How does a binder grip a surface where oily side chains sit right beside charged ones? The site on this ArsR-family transcriptional regulator from Ralstonia syzygii is mostly helical, and it mixes leucines and valines with acids such as Asp22 and Glu29 and bases such as Arg26 and Arg122. Covering the hydrocarbon can be rewarding, but stripping water from a charge is costly unless a partner takes its place.

Target sequence: MPENLRAARLCHDHLAGQLGTDVSARLLERGWIVRHDDAHTAYDVTAAGERAFAVIGIDVTALRGARRRFAYGCMDWSERRPHLAGALGAALAERCLALGWLARQKHSRALTLTDAGVAGLRAWLVSE

Starting binder, a nanobody of 112 residues: EVQLVESGGGLVQAGGSLRLSCVASGIDVLKHNLAWYRQPPGNERDWVATIGLFKIKYADSVKGRFTVSRDNAKNTLYLQMNSLEPEDTATYYCWDKNNRIWGQGTLVTVSS

Computed backbone of the complex, before any changes:
Amino acid sequence: MPENLRAARLCHDHLAGQLGTDVSARLLERGWIVRHDDAHTAYDVTAAGERAFAVIGIDVTALRGARRRFAYGCMDWSERRPHLAGALGAALAERCLALGWLARQKHSRALTLTDAGVAGLRAWLVSE
Amino acid sequence: EVQLVESGGGLVQAGGSLRLSCVASGIDVLKHNLAWYRQPPGNERDWVATIGLFKIKYADSVKGRFTVSRDNAKNTLYLQMNSLEPEDTATYYCWDKNNRIWGQGTLVTVSS
């Protein structure tokens, strides 16, 4: 797999690669998403997570009502760690693109992490 | 072309301090998962510390003594090493996880 695809890419409609798996791991560390009991892949969103997602314009309640799976860990082929998939994963990817935190690369699934994305993701995921 | 160039190694007495630098070119150090590894003489490379987008992690053997940081203006990764012990003697390497690129290494020798 090319280096730019390993760094950050879309897997269908959600964030994958080094960035996608780092974001997913950080969401778990913050306690914003949690693993379902005994389920290896399904995630739930905590009250703190719902507030955190709302800060960046993601309505978790609306996503729970969607027809697709709400949230789960998808094993990332290149990183051998899960990345966030489902309605929540798609909403996160879409929101990062809309905010200009990530940009699509021409003729590729690869994503570019912008300077705004470094600042925005850190302000969201690292700050209180 | 991506390059990592370590410097700052040398001979130091136990209890002393050193700061290692890793100057990067071809990447932005704020956007990459970067790490320090070390290779003691005759041994495999051991992980020392990682600085990623969202967190910093340290090996248990260096916690409280070593600090990793980066300076975007100089595009440089640092390793501040305090309270050095003879067991810290190694060649220290900078690693860019995103590109899977090593630096050339810088030798640190800690004498008792």
């Amino acid at each position: 797999m090319p280096e730019n695809l390993r760094a950050a890419r879309l897997c269908h409609d959600h964030l994958a690669g080094q960035l996608g798996t780092d974001v997913s791991a950080r969401l778990l560390e913050r306690g914003w998403i949690v693993r379902h009991d005994d389920a290896h892949t399904a995630y739930d969103v905590t009250a703190a997570g719902e507030r955190a997602f709302a800060v960046i314009g993601i309505d978790v309640t609306a996503l729970r009502g969607a027809r697709r799976r709400f949230a789960y860990g998808c094993m990332d082929w290149s990183e051998r760690r899960p990345h966030l998939a489902g309605a929540l994963g798609a909403a996160l990817a879409e929101r990062c693109l809309a905010l200009g935190w990530l940009a699509r690369q021409k003729h590729s699934r690869a994503l570019t992490l912008t300077d705004a994305g470094v600042a925005g993701l850190r302000a969201w995921l690292v700050s209180e | 072309e991506v390059q990592l160039v370590e410097s700052g190694g040398g001979l130091v007495q136990a209890g002393g301090s050193l700061r290692l630098s890793c100057v990067a070119s071809g990447i932005d150090v704020l956007k990459h998962n970067l790490a320090w590894y070390r290779q003691p003489p005759g041994n495999e490379r051991d992980w020392v510390a990682t600085i990623g987008l969202f967190k910093i992690k340290y090996a248990d053997s260096v916690k409280g003594r070593f600090t990793v940081s980066r300076d975007n203006a100089k595009n440089t990764l640092y390793l501040q090493m305090n309270s050095l012990e003879p067991e810290d003697t190694a060649t220290y390497y900078c690693w860019d996880k995103n590109n899977r690129i090593w630096g050339q290494g810088t030798l640190v020798t800690v004498s008792s």

Residues are numbered sequentially along each chain, not by an antibody scheme. Every structure and binding effect described here is a computational prediction, not a measurement. Each variant carries replacements in the binder and is compared with the parent, the best design up to that point.

Do K31Y in CDR1 and N98A in CDR3 together weaken the interaction with the target?

Result: Yes, predicted binding falls sharply, and the parent stays. In the parent, binder Lys31 forms a salt bridge with target Asp115, hydrogen-bonds to the backbone of Leu113 and rests against Leu113 and Val118. Binder Asn98 hydrogen-bonds to target Gln18. Tyrosine has no positive charge and alanine no polar side chain, which may be why the variant cannot be placed reliably on the target. The two effects cannot be separated.

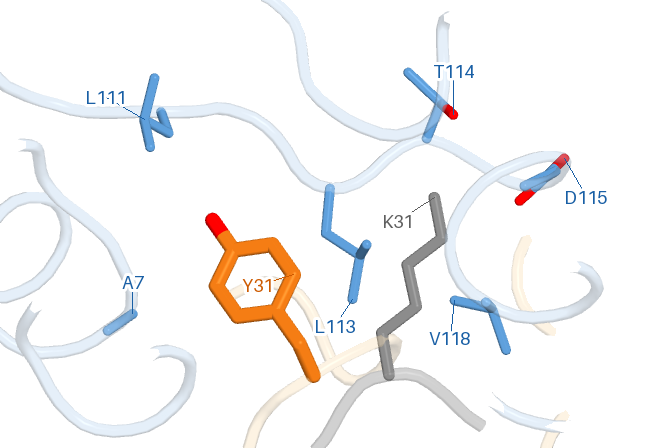
K31Y near target Leu113, Asp115 and Val118, with the old side chain gray, the new one orange and target residues blue. In every panel, a dashed line is a polar contact in that particular model; the text counts only contacts that most of the models share.

What is your call on L30A in CDR1 with L53F in CDR2: keep, cut or indifferent?

Result: Cut; predicted binding worsens. Binder Leu30 only grazes target Val118, while Ala30 makes a backbone hydrogen bond to target Arg122. Binder Phe53 keeps the leucine's contact with target Leu113 and its backbone bond to Arg122, and spreads onto Leu19, Val118 and Leu121. These added contacts do not explain the decline.

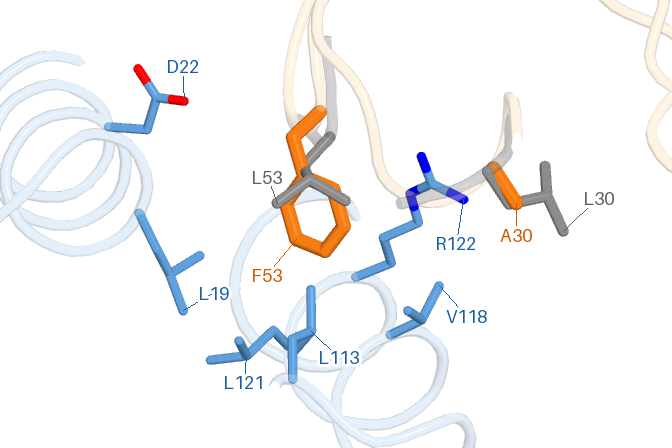
L53F and L30A with target Leu19, Leu113, Val118, Leu121 and Arg122.

In which direction does L30I push binding?

Result: Nowhere; the prediction stays put, and so does the parent. Isoleucine moves the side chain's branch closer to the backbone without changing its size or oiliness. Like the leucine, binder Ile30 just brushes target Val118.

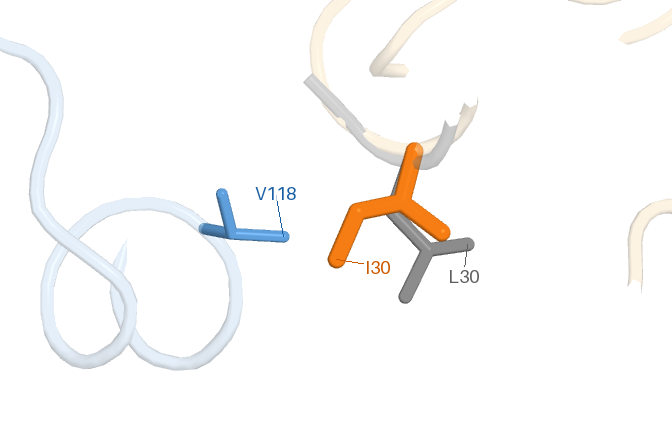
L30I beside target Val118.

Does K97Q in CDR3 improve complementarity with the target?

Result: No, predicted binding is about the same, and the replacement is dropped. Binder Lys97 lies near target Arg81, another positive charge. Neutral glutamine removes that pairing but makes only glancing contact with target Gln18. The repulsion may be mild to begin with, since water can screen exposed charges.

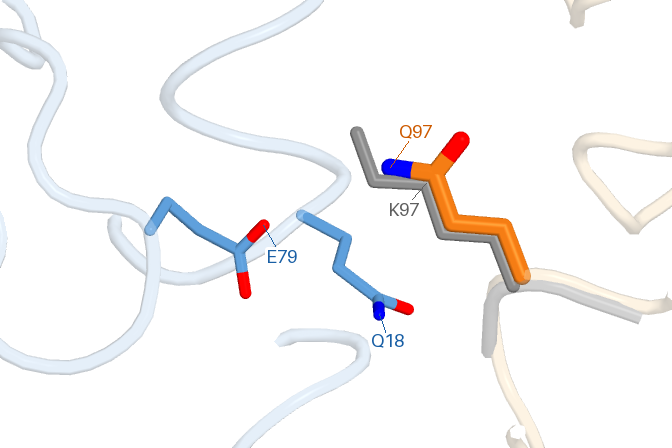
K97Q with target Gln18 and Glu79.

Would a variant with L53R and K55R, both in CDR2, bind better or worse than the parent?

Result: Worse, by prediction, so neither is kept. Binder Arg53 gives up the leucine's contact with target Leu113, lying against Leu19 and gaining a salt bridge to Asp22 and a hydrogen bond to the Gln18 backbone. Binder Arg55 preserves the lysine's salt bridge to target Glu29 and adds contact with Ala25 and Arg26, but approaches positive Arg81. That repulsion, or the cost of putting a charge among leucines, could outweigh the new bonds.

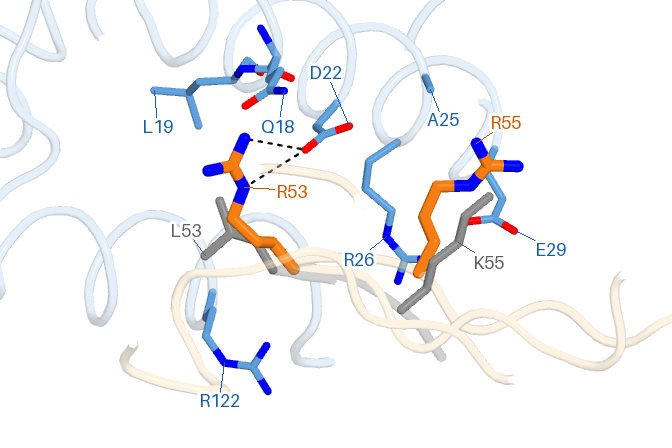
L53R and K55R with target Gln18, Leu19, Asp22, Arg26 and Glu29.

Does N33H in CDR1 weaken the interaction?

Result: No, the modelled interaction is essentially unaffected, and the parent is retained. Binder Asn33 hydrogen-bonds to target Asp22. Histidine can also donate a hydrogen bond, and it keeps this one while leaning on target Gln18. Either donor seems to serve.

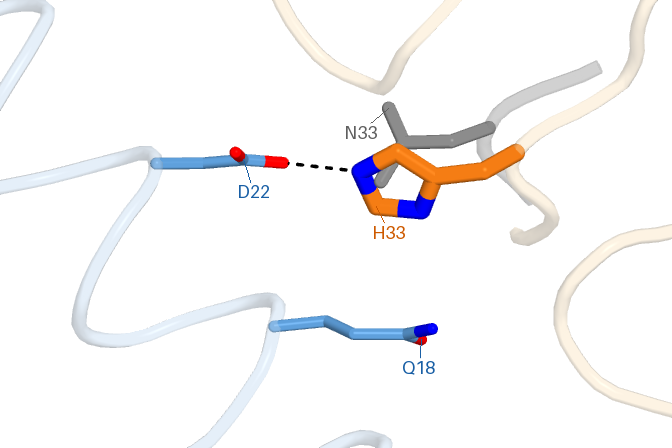
N33H with target Gln18 and Asp22.

Keep, cut or indifferent: how would you call F54M in CDR2?

Result: Cut; computed binding worsens. Binder Phe54 nestles among target Val23, Leu121, Leu125 and Val126, flanked by Asp22 and Arg26. Methionine loses touch with Leu121 and Val126. Neighboring binder Leu53 picks up target Leu121 but loses its backbone bond to Arg122. A slender, flexible chain may fill this hydrophobic pocket less securely than the ring does.

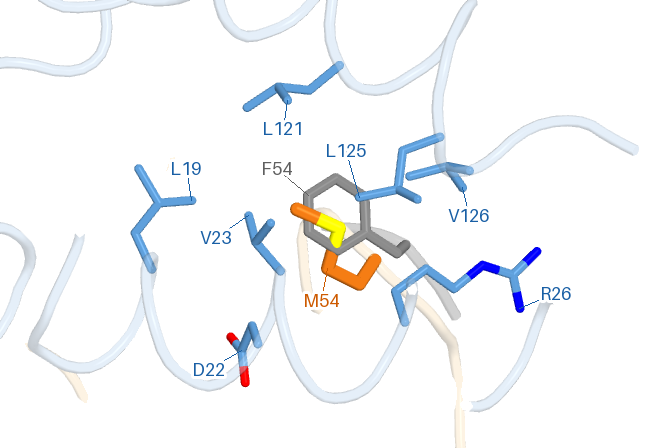
F54M among target Val23, Leu121, Leu125 and Val126.

Which way does N98L in CDR3 push binding?

Result: Upward in the prediction, and this variant becomes the parent. Binder Asn98 touches only target Gln18. Leucine sacrifices that hydrogen bond but fits against target Glu3, Arg6, Ala7 and Gln18, with its backbone bonding to Arg6. Binder Lys97 also gains a salt bridge to target Glu79. Polar residues have hydrocarbon stems, and covering those along with Ala7 plausibly repays the lost bond.

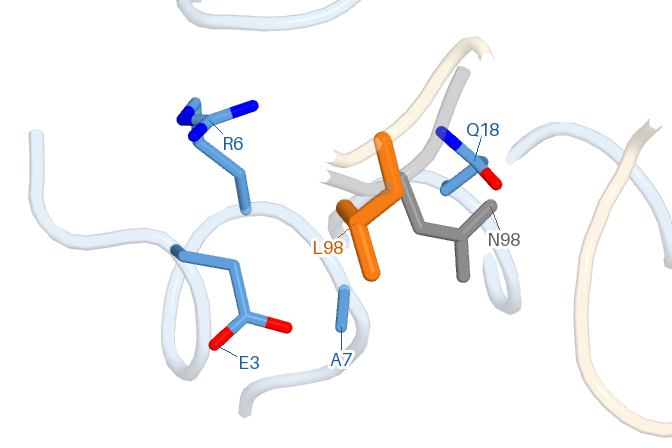
N98L with target Glu3, Arg6, Ala7 and Gln18.

Does N99S, next door in CDR3, improve complementarity?

Result: Yes, predicted binding improves, and Ser99 joins Leu98 in the parent. Both asparagine and serine merely skim target Glu3, so direct contacts do not account for the gain. Binder Lys97 now rests on target Gln18, suggesting that the smaller residue may let the loop settle differently.

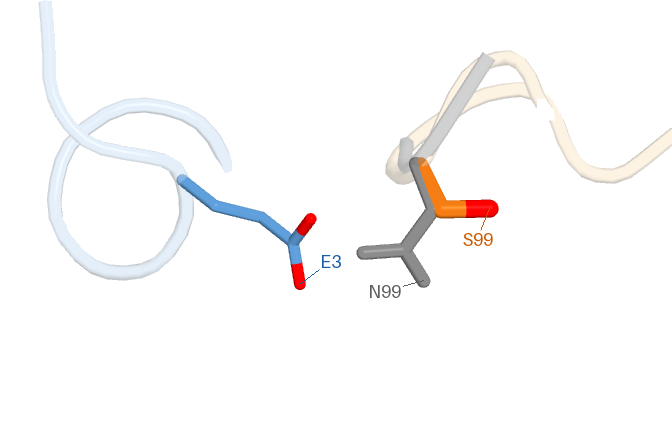
N99S near target Glu3.

Would the F54L variant bind better or worse than this parent?

Result: Neither; it is predicted to bind about the same, and Phe54 stays. The binder's ring by now also reaches target Leu19 and Arg122. Leucine covers less, keeping target Asp22, Val23, Leu121 and Leu125, and binder Lys55 loses its salt bridge to target Glu29. Meanwhile binder Leu53 gains contact with target Val118, Leu121 and Arg122, which may compensate. The pocket apparently does not require an aromatic ring.

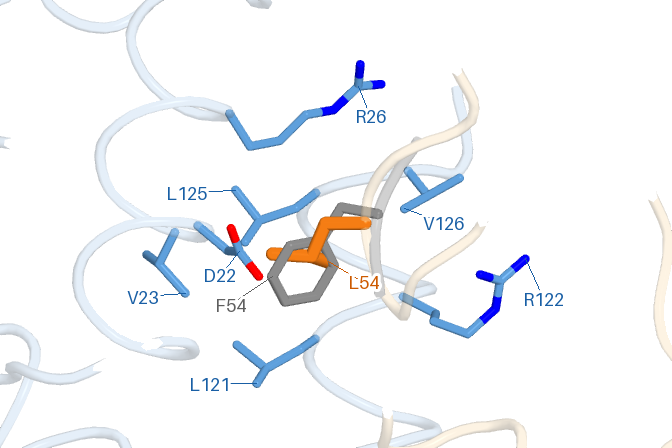
F54L with target Asp22, Val23, Leu121, Arg122 and Leu125.

Does F54E weaken the interaction?

Result: Yes, the predicted interaction weakens greatly, and the variant is discarded. No trustworthy bound arrangement emerges, so the reason must be inferred. In the place of binder Phe54, a carboxylate would shed its water among the target's valines and leucines, close to negative Asp22. Nearby target Arg26 seems unable to offset that cost.

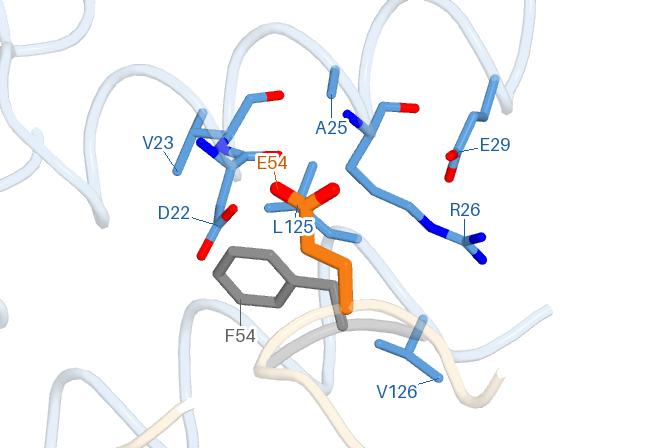
F54E laid onto the parent's pose, with target Asp22, Val23, Arg26, Leu125 and Val126.

What is your call on L53W with F54W: keep, cut or indifferent?

Result: Cut; predicted binding is far worse. Binder Trp53 keeps the backbone bond to target Arg122, touches Leu19 and Leu113, and hydrogen-bonds to Asp22. Binder Trp54, though larger than phenylalanine, loses target Leu19, Arg122 and Val126. The salt bridge from binder Lys97 to target Glu79 also disappears. Two adjacent indoles may be too bulky to seat well, though either could be mainly responsible.

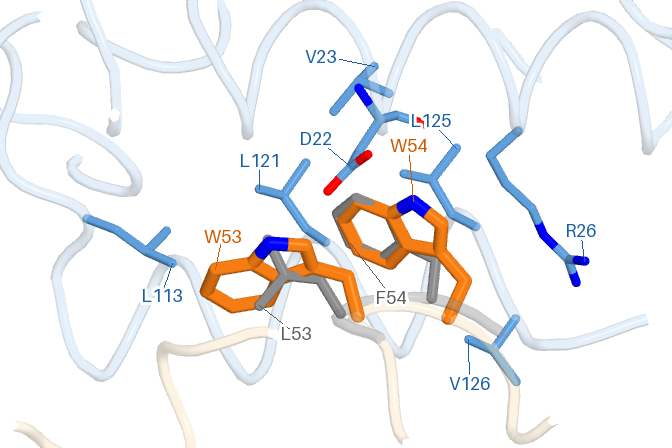
L53W and F54W with target Asp22, Val23, Leu113, Leu121 and Leu125.

In which direction do D28N in CDR1 and L98Y in CDR3 push binding?

Result: Steeply downward in the prediction, leaving the parent unchanged. Binder Asn28 removes a negative charge near target Asp115 but finds no lasting contact. Binder Tyr98 keeps target Glu3, Ala7 and the backbone bond to Arg6, and reaches Asn4, but no longer nests against Arg6 and Gln18. Binder Lys31 also slips off target Leu113. The ring may fit less well than leucine, but the pairing leaves the cause open.

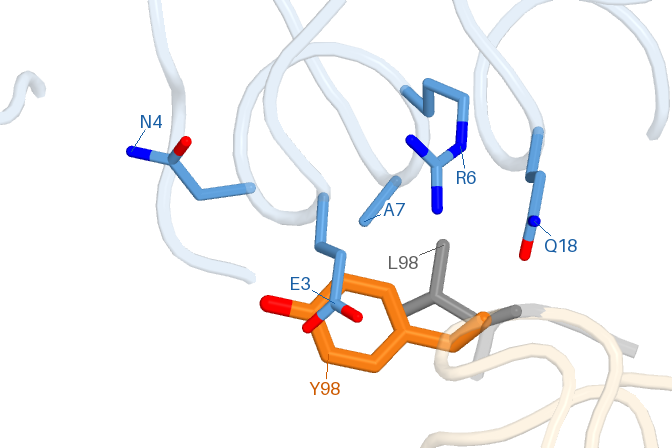
L98Y with target Glu3, Asn4, Arg6, Ala7 and Gln18.

Do L30I and F54L together improve complementarity?

Result: Yes, predicted binding improves, and both pass into the parent. Binder Leu30 in the outgoing parent makes a backbone bond to target Arg122, whereas Ile30 sits against Val118. Binder Leu54 lacks the ring's contacts with target Leu19 and Arg122 but holds the rest, now including Arg26 and Val126. Binder Leu53 again settles onto target Val118, Leu121 and Arg122. Each replacement was neutral alone, L30I on an earlier parent, so the gain may come from the three aliphatic side chains fitting together.

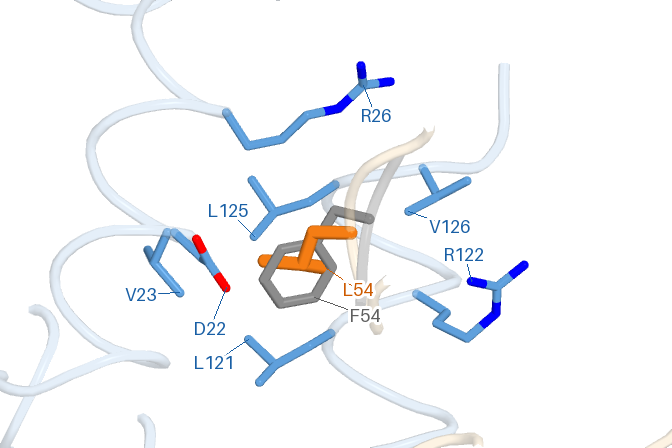
F54L with target Val23, Arg26, Leu121, Leu125 and Val126.

Would a variant with G52V and K55I, both in CDR2, bind better or worse than the parent?

Result: Far worse, by prediction, and both are dropped. Binder Gly52 makes only slight contact with target Arg122, while binder Lys55 now forms a salt bridge with target Asp22, near Arg81. The variant yields no dependable pose. Isoleucine cannot pair with an acid, and valine may crowd the loop or forbid a backbone shape that glycine allows; either might be enough.

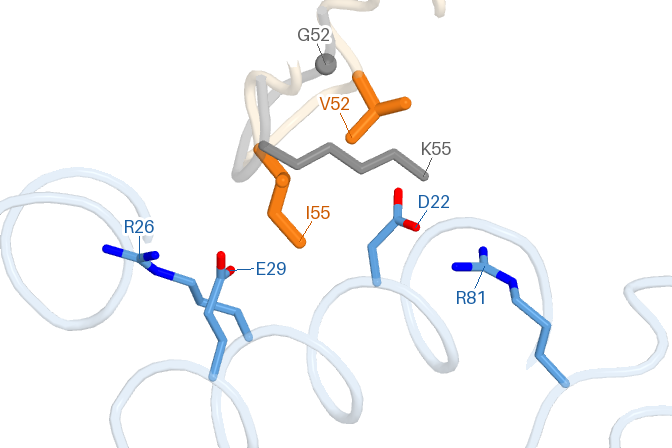
G52V and K55I with target Asp22, Arg26, Glu29 and Arg81.

Do K55Y in CDR2 and L98D in CDR3 weaken the interaction?

Result: Yes, the predicted loss is large, and the parent stands. Binder Tyr55 trades the salt bridge with target Asp22 for hydrogen bonds to Glu29 and the backbones of Ala25 and Arg26. Binder Asp98 scarcely reaches target Glu3 and Gln18, abandoning the leucine's snug fit. Binder Asn33 loses its bond to target Asp22, although binder Arg100 gains a salt bridge to target Glu3. The new polar links seem a poor exchange, but neither replacement can be singled out.

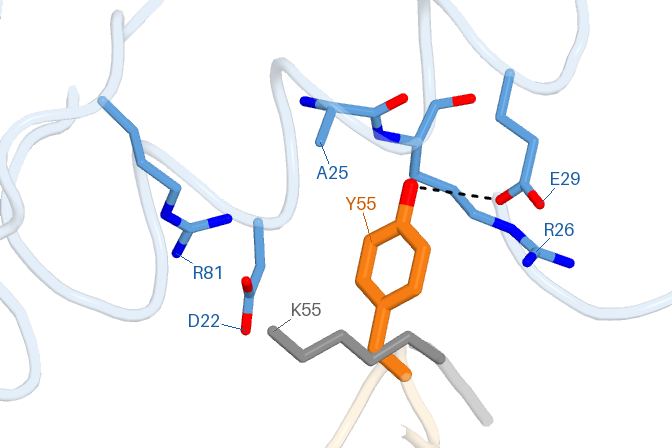
K55Y with target Asp22, Ala25, Arg26, Glu29 and Arg81.

The best design overall carries L30I, F54L, N98L and N99S. It is predicted to bind far better than the starting nanobody, with a confidently modelled interface.

Final sequence: EVQLVESGGGLVQAGGSLRLSCVASGIDVIKHNLAWYRQPPGNERDWVATIGLLKIKYADSVKGRFTVSRDNAKNTLYLQMNSLEPEDTATYYCWDKLSRIWGQGTLVTVSS

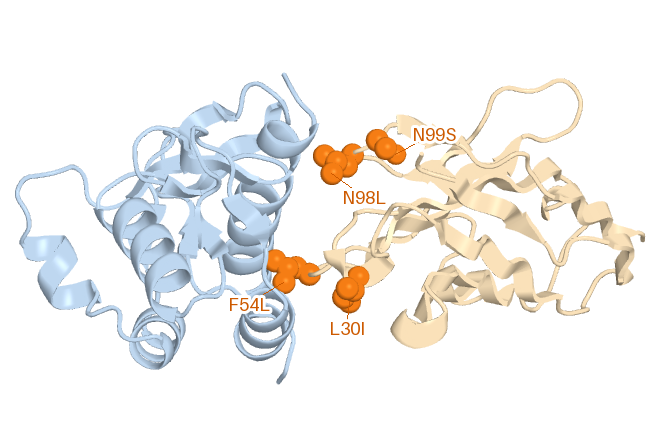
The whole final complex, with the target pale blue, the binder pale orange and the side chains that differ from the start as orange spheres.

What, then, does this target want? The predictions favor medium-sized hydrophobic side chains at two patches. At one, binder Ile30, Leu53 and Leu54 share the surface formed by target Val23, Val118, Leu121, Leu125 and Val126, with phenylalanine a workable alternative at 54. At the other, binder Leu98 lies against target Glu3, Arg6, Ala7 and Gln18, with a small serine beside it at 99.

Around these patches, the favored design answers the target's acids: binder Lys31 pairs with Asp115, Lys55 with Asp22, Lys57 with Glu29 and Lys97 with Glu79, while a hydrogen-bond donor at binder position 33 also meets Asp22. Not all need be essential, since glutamine was tolerated at 97 in the starting design.

The predictions argue against glutamate or methionine at binder position 54. Less certainly, because these came in pairs, they disfavor aromatics or arginine at 53, tryptophan at 54, tyrosine or aspartate at 98, valine for Gly52, and replacing Lys31 or Lys55. They favor side chains that fit together over those that simply touch more of the target.